# Fitting an antibody Fv to a host-attachment protein

## The starting design

The target was a Paracoccaceae protein annotated as required for attachment to host cells, possibly a single domain of it.

Target sequence: MLLSKGMRVLVADETRAFLLETEGTADAPMLRVLGECRAAPEVEFSDKPGREGDRATGHGTAFEQGDPERVGQERFARDLVAFLGTHAGEARLVLVAPPRMLAALRAVLPEALCDRIVAQLDKTLTGHPLPEVAQVLAAALDPV

Starting Fv: VH: EVQLVQSGAEVKKPGESLKISCKGSGYDSTLPYIHWVRQAPGQRLEWMGSINLNTGKPAYNQKFKDRFVFSLDTSVSTAYLQISSLKAEDTAVYYCARGAETRPKYWGQGTTVTVSS VL: DIQMTQSPSSVSASVGDRVTITCSASQGSSLFLNWYQQKPGKAPKLLIYHASKLRSGVPSRFSGSGSGTDFTLTISSLQPEDFATYYCQYSSNGLLTFGGGTKLEIK

Here is the predicted structure of the unmutated complex.
């Protein structure tokens, strides 16, 4: 599949994501940023006031319940799905992210968004210039 | 719910042509593709290609770029597979399936085509 | 040019058995993998999409796993109605390919 005009590409890692749109031609692919999404800062679970003195179960602190890193990744994945639902439109979608982030996204993606995904790449490209991202995408999407 | 009804079985001679219809009912705008899949007797499923219901643009597996034509008649919600210059090796069950670009989901019942002299 | 290997080509098993079917691809970074069941004389039926997501209405004894190039369909407790041929199907670069199939025969 060649990079075609009007495709949407989500480039994400565990902390941030860019939604890109493809422009130009297959011979000269270009990417334009449509938006950015960032993970919320890790903060304590302040939605549980009055947990003072609840030590009977041996699970007394938020630090030890629900691995904060995994919980943060799951929350960011849900945020990204919501972001895609409002910004991807009906366009064909490509996902680019490291394996753990791709797994988190797949776990929460609704079927309607899965139906639009035409490719996914197990790569971390959030720190790369757009021309390099375009080259990686073009190489990874084999020509027909 | 999406349903696909295909035209009936056909018995043909080599060199003839045929046109299989695939009539859809139910509507799902998130599934804009009709896929064509062939299965020769005792063989695996073989993807022939697809057609986009919104644009009418076909995409063919390279093996099926000759003699096989996908088309649409949106006025009657029907996709067509036309096969020309039939050969004995075209003997198969032909399925249409509606789905996403990457995934057939709702399948027609199949059309059995027998090509023999 | 991605080649798909589905194994085994056939398996005989008893009701209640756990059955595992595998698909492997020669390259993998853009693969989407789906699983279909086809009973004799019938159209295929989508069971699992995106490697591990169970289609609504499919019994929970079916599951899918895997990523990259290696994928597995598991039936945790085989039932008589599970006699069928199973196909994996992947998509890459606008092309769809079905695996060779696994014929599941019930003893």
């Amino acid at each position: 599949m060649l990079l075609s005009k009007g495709m949407r590409v989500l480039v994400a890692d565990e902390t941030r994501a860019f939604l890109l749109e493809t422009e130009g031609t297959a011979d000269a692919p270009m990417l334009r940023v449509l938006g950015e999404c960032r993970a919320a800062p890790e903060v304590e679970f302040s939605d549980k006031p009055g947990r003072e003195g609840d030590r009977a179960t041996g699970h007394g602190t938020a630090f030890e319940q629900g691995d904060p890193e995994r919980v943060g990744q799951e929350r960011f994945a849900r945020d990204l799905v919501a972001f895609l639902g409002t910004h991807a439109g009906e366009a064909r979608l490509v996902l680019v992210a490291p394996p753990r982030m791709l797994a988190a996204l797949r776990a929460v993606l609704p079927e309607a968004l899965c139906d639009r995904i035409v490719a996914q790449l197990d790569k971390t490209l959030t720190g790369h210039p757009l021309p390099e991202v375009a080259q990686v995408l073009a190489a990874a999407l084999d020509p027909v | 719910e999406v349903q696909l009804v295909q035209s009936g079985a056909e018995v043909k001679k080599p060199g003839e042509s045929l046109k299989i219809s695939c009539k859809g009912s139910g509507y799902d705008s998130t599934l804009p593709y009709i896929h064509w899949v062939r299965q020769a007797p005792g063989q695996r499923l073989e993807w022939m290609g697809s057609i986009n219901l919104n644009t009418g643009k076909p995409a063919y597996n390279q093996k099926f770029k000759d003699r096989f034509v996908f088309s649409l008649d949106t006025s009657v919600s029907t996709a067509y597979l036309q096969i020309s210059s039939l050969k004995a090796e075209d003997t198969a069950v032909y399925y249409c399936a509606r789905g996403a670009e990457t995934r057939p989901k709702y399948w027609g019942q199949g059309t059995t085509v027998t090509v023999s002299s | 040019d991605i080649q798909m290997t589905q194994s085994p080509s056939s398996v005989s098993a008893s009701v209640g058995d756990r059955v595992t079917i595998t698909c492997s691809a020669s390259q993998g970074s853009s693969l989407f993998l789906n699983w279909y069941q086809q009973k004799p004389g019938k159209a295929p039926k989508l069971l699992i999409y995106h490697a591990s997501k169970l289609r609504s209405g499919v019994p929970s004894r079916f599951s899918g796993s895997g990523s990259g190039t290696d994928f597995t369909l598991t039936i945790s407790s085989l039932q008589p109605e599970d006699f069928a041929t199973y196909y994996c199907q992947y998509s890459s670069n606008g092309l769809l390919t079905f695996g060779g199939g696994t014929k599941l025969e019930i003893k």

Residues are numbered sequentially along each chain, not by an antibody convention. Binder residues carry HC (heavy chain) or LC (light chain), and all others belong to the target. Every structure and effect on binding described here was computed, and none was measured.

The Fv sat across a helical patch bearing E111, C114 and D115, and the adjoining stretch from I117 to Q120. In CDR-H3, HC E101, HC R103 and HC K105 formed salt bridges with R92, D115 and E111, respectively, while HC A100 rested against D115 and HC T102 against V118. LC Y49, LC H50 and LC K53 gathered around C114, LC F32 lay along I117 to Q120, and LC N93 reached M1.

## LC Q27Y/N93H

LC Q27, in CDR-L1, made no lasting target contact, while LC N93, in CDR-L3, shared a backbone hydrogen bond with M1. The predicted effect of mutating both was to leave affinity about unchanged, so the starting design remained the running best.

LC Y27 stayed unengaged. LC H93 hydrogen-bonded to the backbone of A140 and lay against L141 and P143, apparently trading one end of the target chain for the other with little net gain.

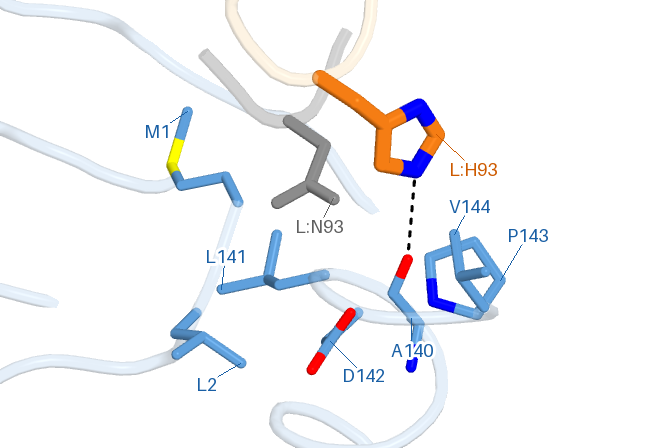
LC N93H is shown near M1, A140, L141 and P143, with the old side chain gray, the new one orange and target residues blue. Dashes in these pictures mark polar contacts in a single prediction; some don't hold up in repeat predictions, and the text doesn't count them.

## HC L31F/E101K

HC L31, in CDR-H1, only grazed D115, whereas HC E101 paired with R92 and leaned on V118. As far as predicted binding went, these mutations were severely detrimental, and they were dropped.

The candidate could not be placed reliably on the target. Reversing the charge opposite R92 plausibly turned attraction into repulsion, though the bulky phenylalanine may have contributed.

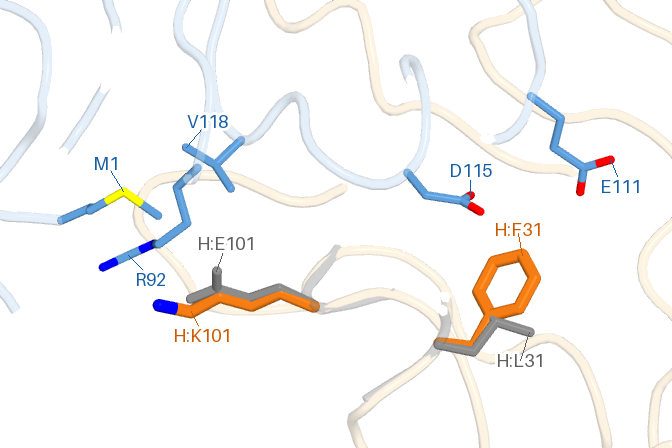
HC L31F/E101K is laid onto the earlier design's pose, near R92, E111, D115 and V118.

## HC E101D with LC K53M

HC E101 supplied the salt bridge to R92. LC K53, in CDR-L2, hydrogen-bonded to the backbone of R106 and L109 and touched C114. The candidate was predicted to stick far worse than the running best and was set aside.

No dependable binding geometry emerged. Aspartate keeps glutamate's charge but has less reach, and methionine lacks lysine's hydrogen-bonding amino group. Either loss could have been responsible.

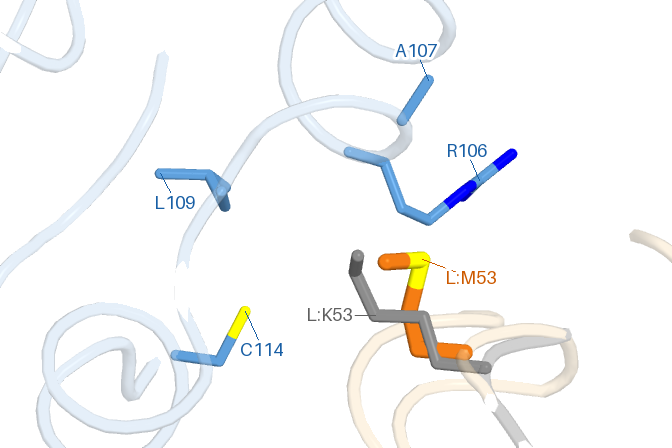
LC K53M is shown with R106, A107, L109 and C114.

## HC R103Y with LC A51Q/S92Y/G94D

HC R103 formed a salt bridge with D115. LC A51 and LC S92 had no persistent contacts, and LC G94 brushed M1. These mutations tightened the modelled grip, and all were carried into a new running best.

HC Y103 both hydrogen-bonded to D115 and lay against it, while HC K105 added a salt bridge to the same aspartate. LC D94 settled against M1, and LC Q51 and LC Y92 skimmed Q120 and P143, respectively. LC H50 also reached I117, and LC K53 pressed against R106. The broader footprint may explain the gain, but no single mutation can be credited.

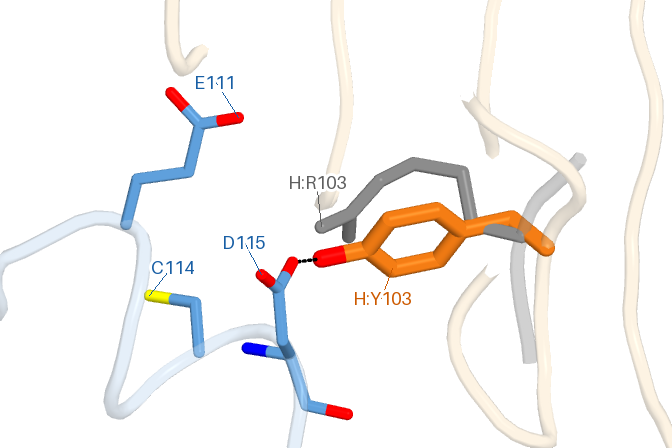
HC R103Y is shown with E111, C114 and D115.

## HC L31S with LC Y49G

HC L31 now rested on D115, and the framework residue LC Y49 covered E111 and C114. The two mutations lowered predicted affinity and were not kept.

Neither small replacement maintained contact. LC H50 found a hydrogen bond to D115 and LC R55 a salt bridge to E111, but packing on R106, I117 and V118 was lost elsewhere. The new polar contacts apparently could not make up for the poorer fit.

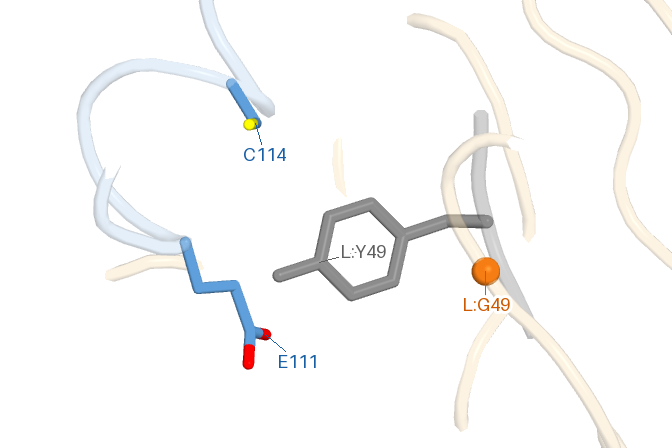
LC Y49G is shown with E111 and C114.

## HC T102S with LC Y49F

HC T102 sat against V118, and LC Y49 against E111 and C114. For computed binding, removing a methyl group from one and a hydroxyl from the other was strongly detrimental, and the running best stood.

HC S102 left V118 and merely brushed I117, while LC F49 kept the tyrosine's contacts. Threonine's methyl may have mattered against the nonpolar valine, but the contacts do not fully explain so large a decline, and the hydroxyl may have mattered too.

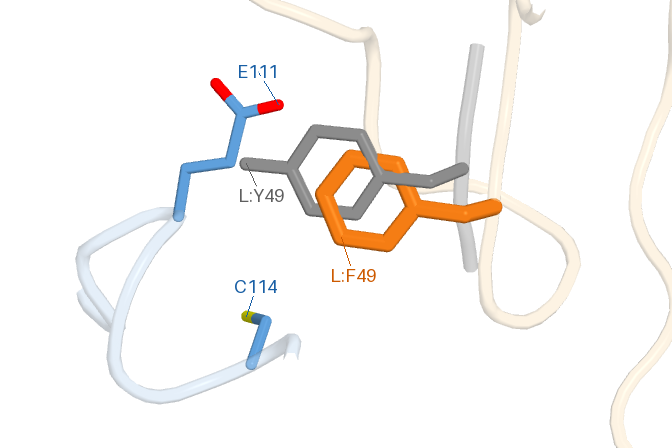
LC Y49F is shown with E111 and C114.

## HC K105T with LC S56Y

HC K105 formed salt bridges with both E111 and D115, while LC S56, in CDR-L2, had only a glancing contact with E111. The candidate was expected to stick less well than the running best and was discarded.

Neither new residue engaged the target. LC R55 paired with E111 and HC T30 hydrogen-bonded to D115, but these probably fell short of replacing a positive charge that served both acids.

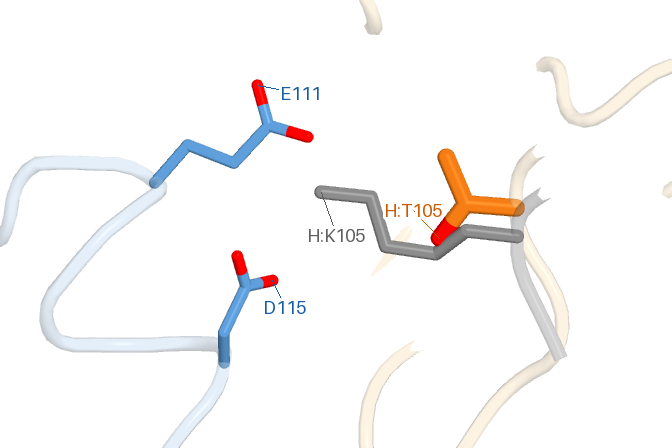
HC K105T is shown with E111 and D115.

## LC S30G/D94S

LC S30, in CDR-L1, hydrogen-bonded to the backbone of Q120, and LC D94 lay against M1. With both mutated, the modelled grip stayed much as it was, as did the running best.

LC G30 only skimmed Q120, and LC S94 lightly touched L2 and R92. The original contacts at these positions therefore seemed to contribute little.

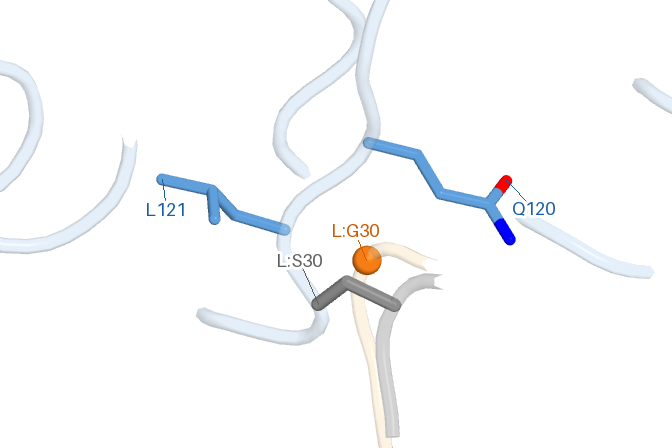
LC S30G is shown with Q120 and L121.

## HC T30I with LC Y49N

HC T30, in CDR-H1, leaned on R116, and LC Y49 on E111 and C114. This pair of mutations sharply lowered predicted affinity and was not retained.

HC I30 lay against A112 and D115, while LC N49 scarcely reached C114. LC R55 gained salt bridges to E111 and D115, but LC K53 lost its hold on R106 and C114. The tyrosine may have helped seat CDR-L2, although the isoleucine's effect cannot be separated out.

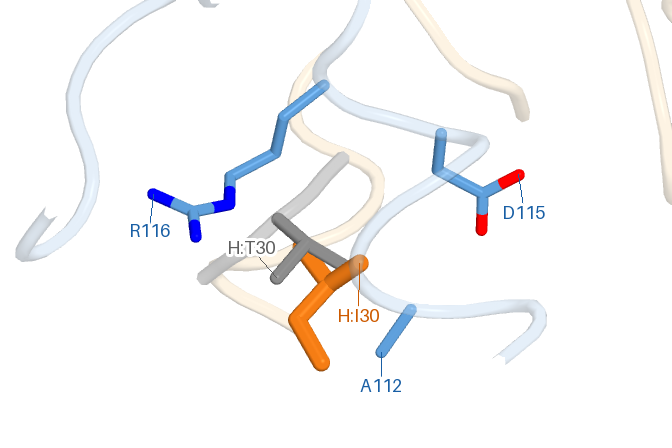
HC T30I is shown with A112, D115 and R116.

## HC L31F/K105R with LC Y49K/K53Y

HC L31 touched D115, and HC K105 bridged E111 and D115. LC Y49 covered E111 and C114, while LC K53 engaged R106, L109 and C114. In terms of predicted binding, replacing them all was highly detrimental, and the running best was kept.

The resulting complex was too uncertain to interpret. Although arginine preserved the charge at HC 105, so many changes of shape around one helical patch may have spoiled the fit.

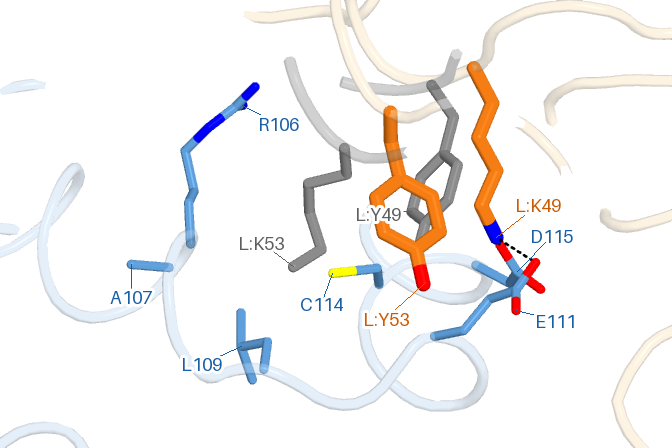
LC Y49K/K53Y is shown with R106, L109, E111, C114 and D115.

## HC Y103F with LC D94I

HC Y103 lay against D115 and hydrogen-bonded to it, and LC D94 rested on M1. The candidate was predicted to stick much more weakly than the running best and went no further.

LC I94 still touched M1, but HC F103 made only marginal contact with D115. Since serine had been tolerated at LC 94, the likelier cause was the missing hydroxyl at HC 103, which left a nonpolar ring beside a carboxylate. An effect of the isoleucine cannot be excluded.

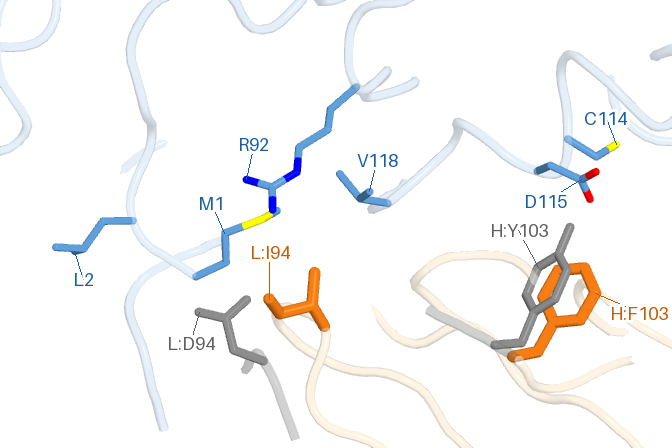
HC Y103F and LC D94I are shown with M1, R92, D115 and V118.

## LC F32S/R55Y

LC F32, in CDR-L1, stretched along I117, V118, A119 and Q120, while LC R55, in CDR-L2, grazed E111. These mutations left the computed grip roughly as it was and were not carried forward.

LC S32 lost contact with the target. LC Y55 took over from LC Y49 against E111, and LC H50 gained hydrogen bonds to Q120 and the backbone of C114. Either these contacts compensated, or the phenyl ring was worth less than its broad footprint suggested.

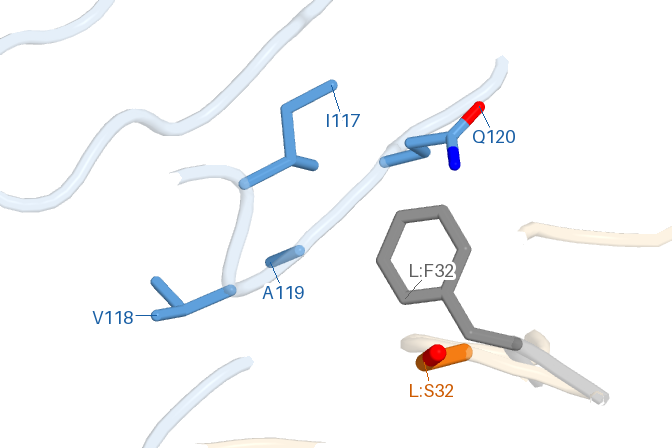
LC F32S is shown with I117, V118, A119 and Q120.

## HC K105A with LC R55H

HC K105 paired with E111 and D115, and LC R55 lay at the fringe of E111. Together the mutations greatly reduced predicted affinity, leaving the running best in place.

No reliable arrangement of the complex was found. LC R55 had paired with E111 when HC 105 was threonine, but histidine is shorter and mostly neutral. Removing both positive charges probably left this acidic patch poorly matched.

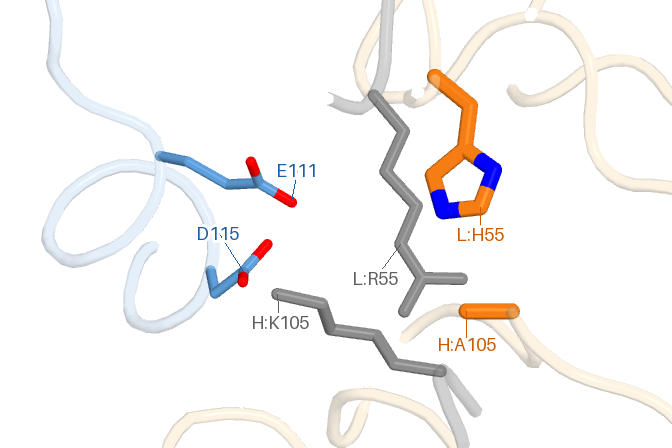
HC K105A and LC R55H are shown with E111 and D115.

## HC L31K/Y103R

HC L31 and HC Y103 both rested on D115, the tyrosine also donating a hydrogen bond. As far as modelled binding went, these mutations were beneficial, and the candidate became the running best.

HC K31 formed salt bridges with E111 and D115, and the restored HC R103 paired with D115, which HC K105 released. HC T30 added a hydrogen bond to D115, and LC D94 a salt bridge to R92. Extra positive charge at the acidic patch was the likely advantage, though neither mutation was tested alone.

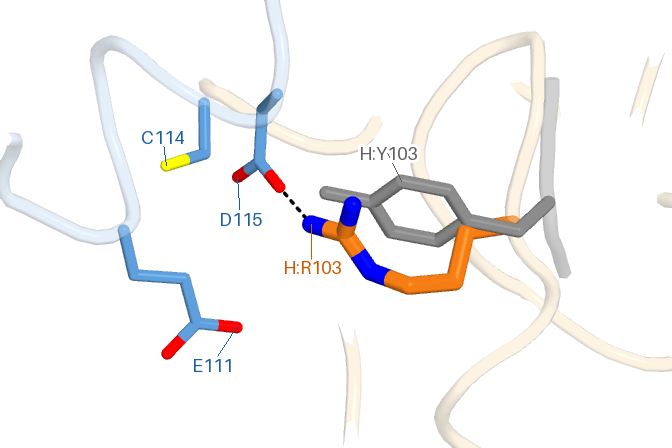
HC Y103R is shown with E111, C114 and D115.

## LC F32L/D94G

LC F32 now touched I117, A119 and Q120, and LC D94 was paired with R92. The candidate was predicted to stick better than the running best and replaced it.

LC L32 covered the same stretch and regained V118, while neighboring LC S30 formed a backbone-to-backbone hydrogen bond with Q120. LC G94 made no lasting contact. Leucine may have fitted the strand more closely, or glycine may have relaxed CDR-L3. Either way, the salt bridge from LC 94 appeared dispensable.

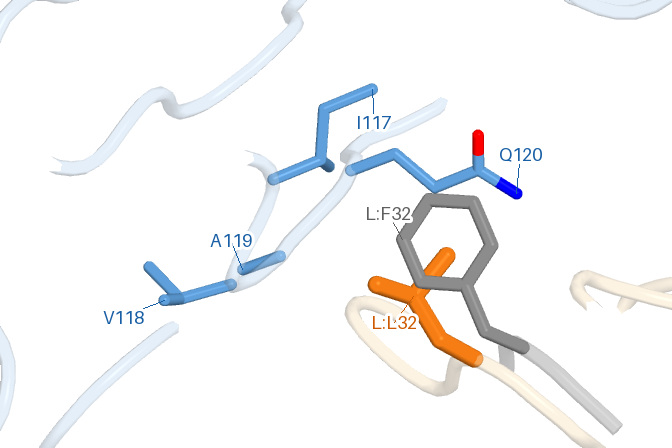
LC F32L is shown with I117, V118, A119 and Q120.

## The final design

This last candidate was the best overall, with a confidently modelled interface and far better predicted binding than the start. It carried HC L31K and LC F32L/A51Q/S92Y, since HC 103 and LC 94 had returned to their original residues.

Final Fv: VH: EVQLVQSGAEVKKPGESLKISCKGSGYDSTKPYIHWVRQAPGQRLEWMGSINLNTGKPAYNQKFKDRFVFSLDTSVSTAYLQISSLKAEDTAVYYCARGAETRPKYWGQGTTVTVSS VL: DIQMTQSPSSVSASVGDRVTITCSASQGSSLLLNWYQQKPGKAPKLLIYHQSKLRSGVPSRFSGSGSGTDFTLTISSLQPEDFATYYCQYSYNGLLTFGGGTKLEIK

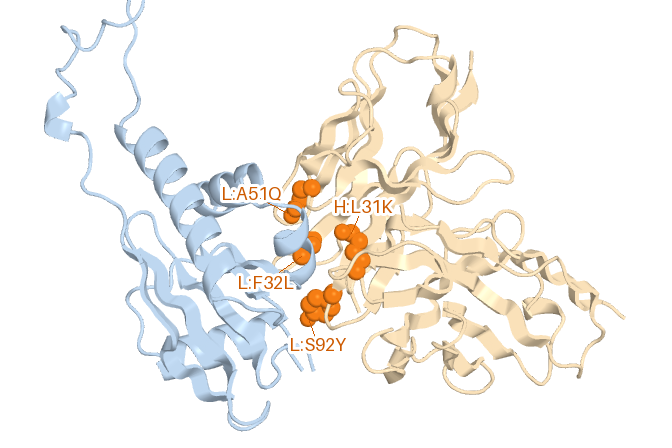
The whole final complex is shown with the target pale blue, the binder pale orange and side chains that differ from the start as orange spheres.

## What the target wants from a binder

The predictions favor positive charge and hydrogen-bond donors around E111 and D115: lysine at HC 31 and HC 105, threonine at HC 30, and arginine at HC 103, where tyrosine also served. Beside this patch, they favor tyrosine at LC 49 over E111 and C114, and lysine at LC 53 reaching the backbone of R106 and L109. Toward the strand, they favor threonine at HC 102 against V118 and leucine at LC 32 along I117 to Q120, with glutamate at HC 101 meeting R92. Contacts with the target's chain ends appeared more negotiable.

The predictions argue against stripping positive charge from beside the acidic patch, offering D115 a bare phenyl ring, or replacing LC Y49, HC E101 or LC K53. Even conservative replacements appeared in candidates with steep predicted losses. Because mutations always came in groups, each of these preferences remains an inference.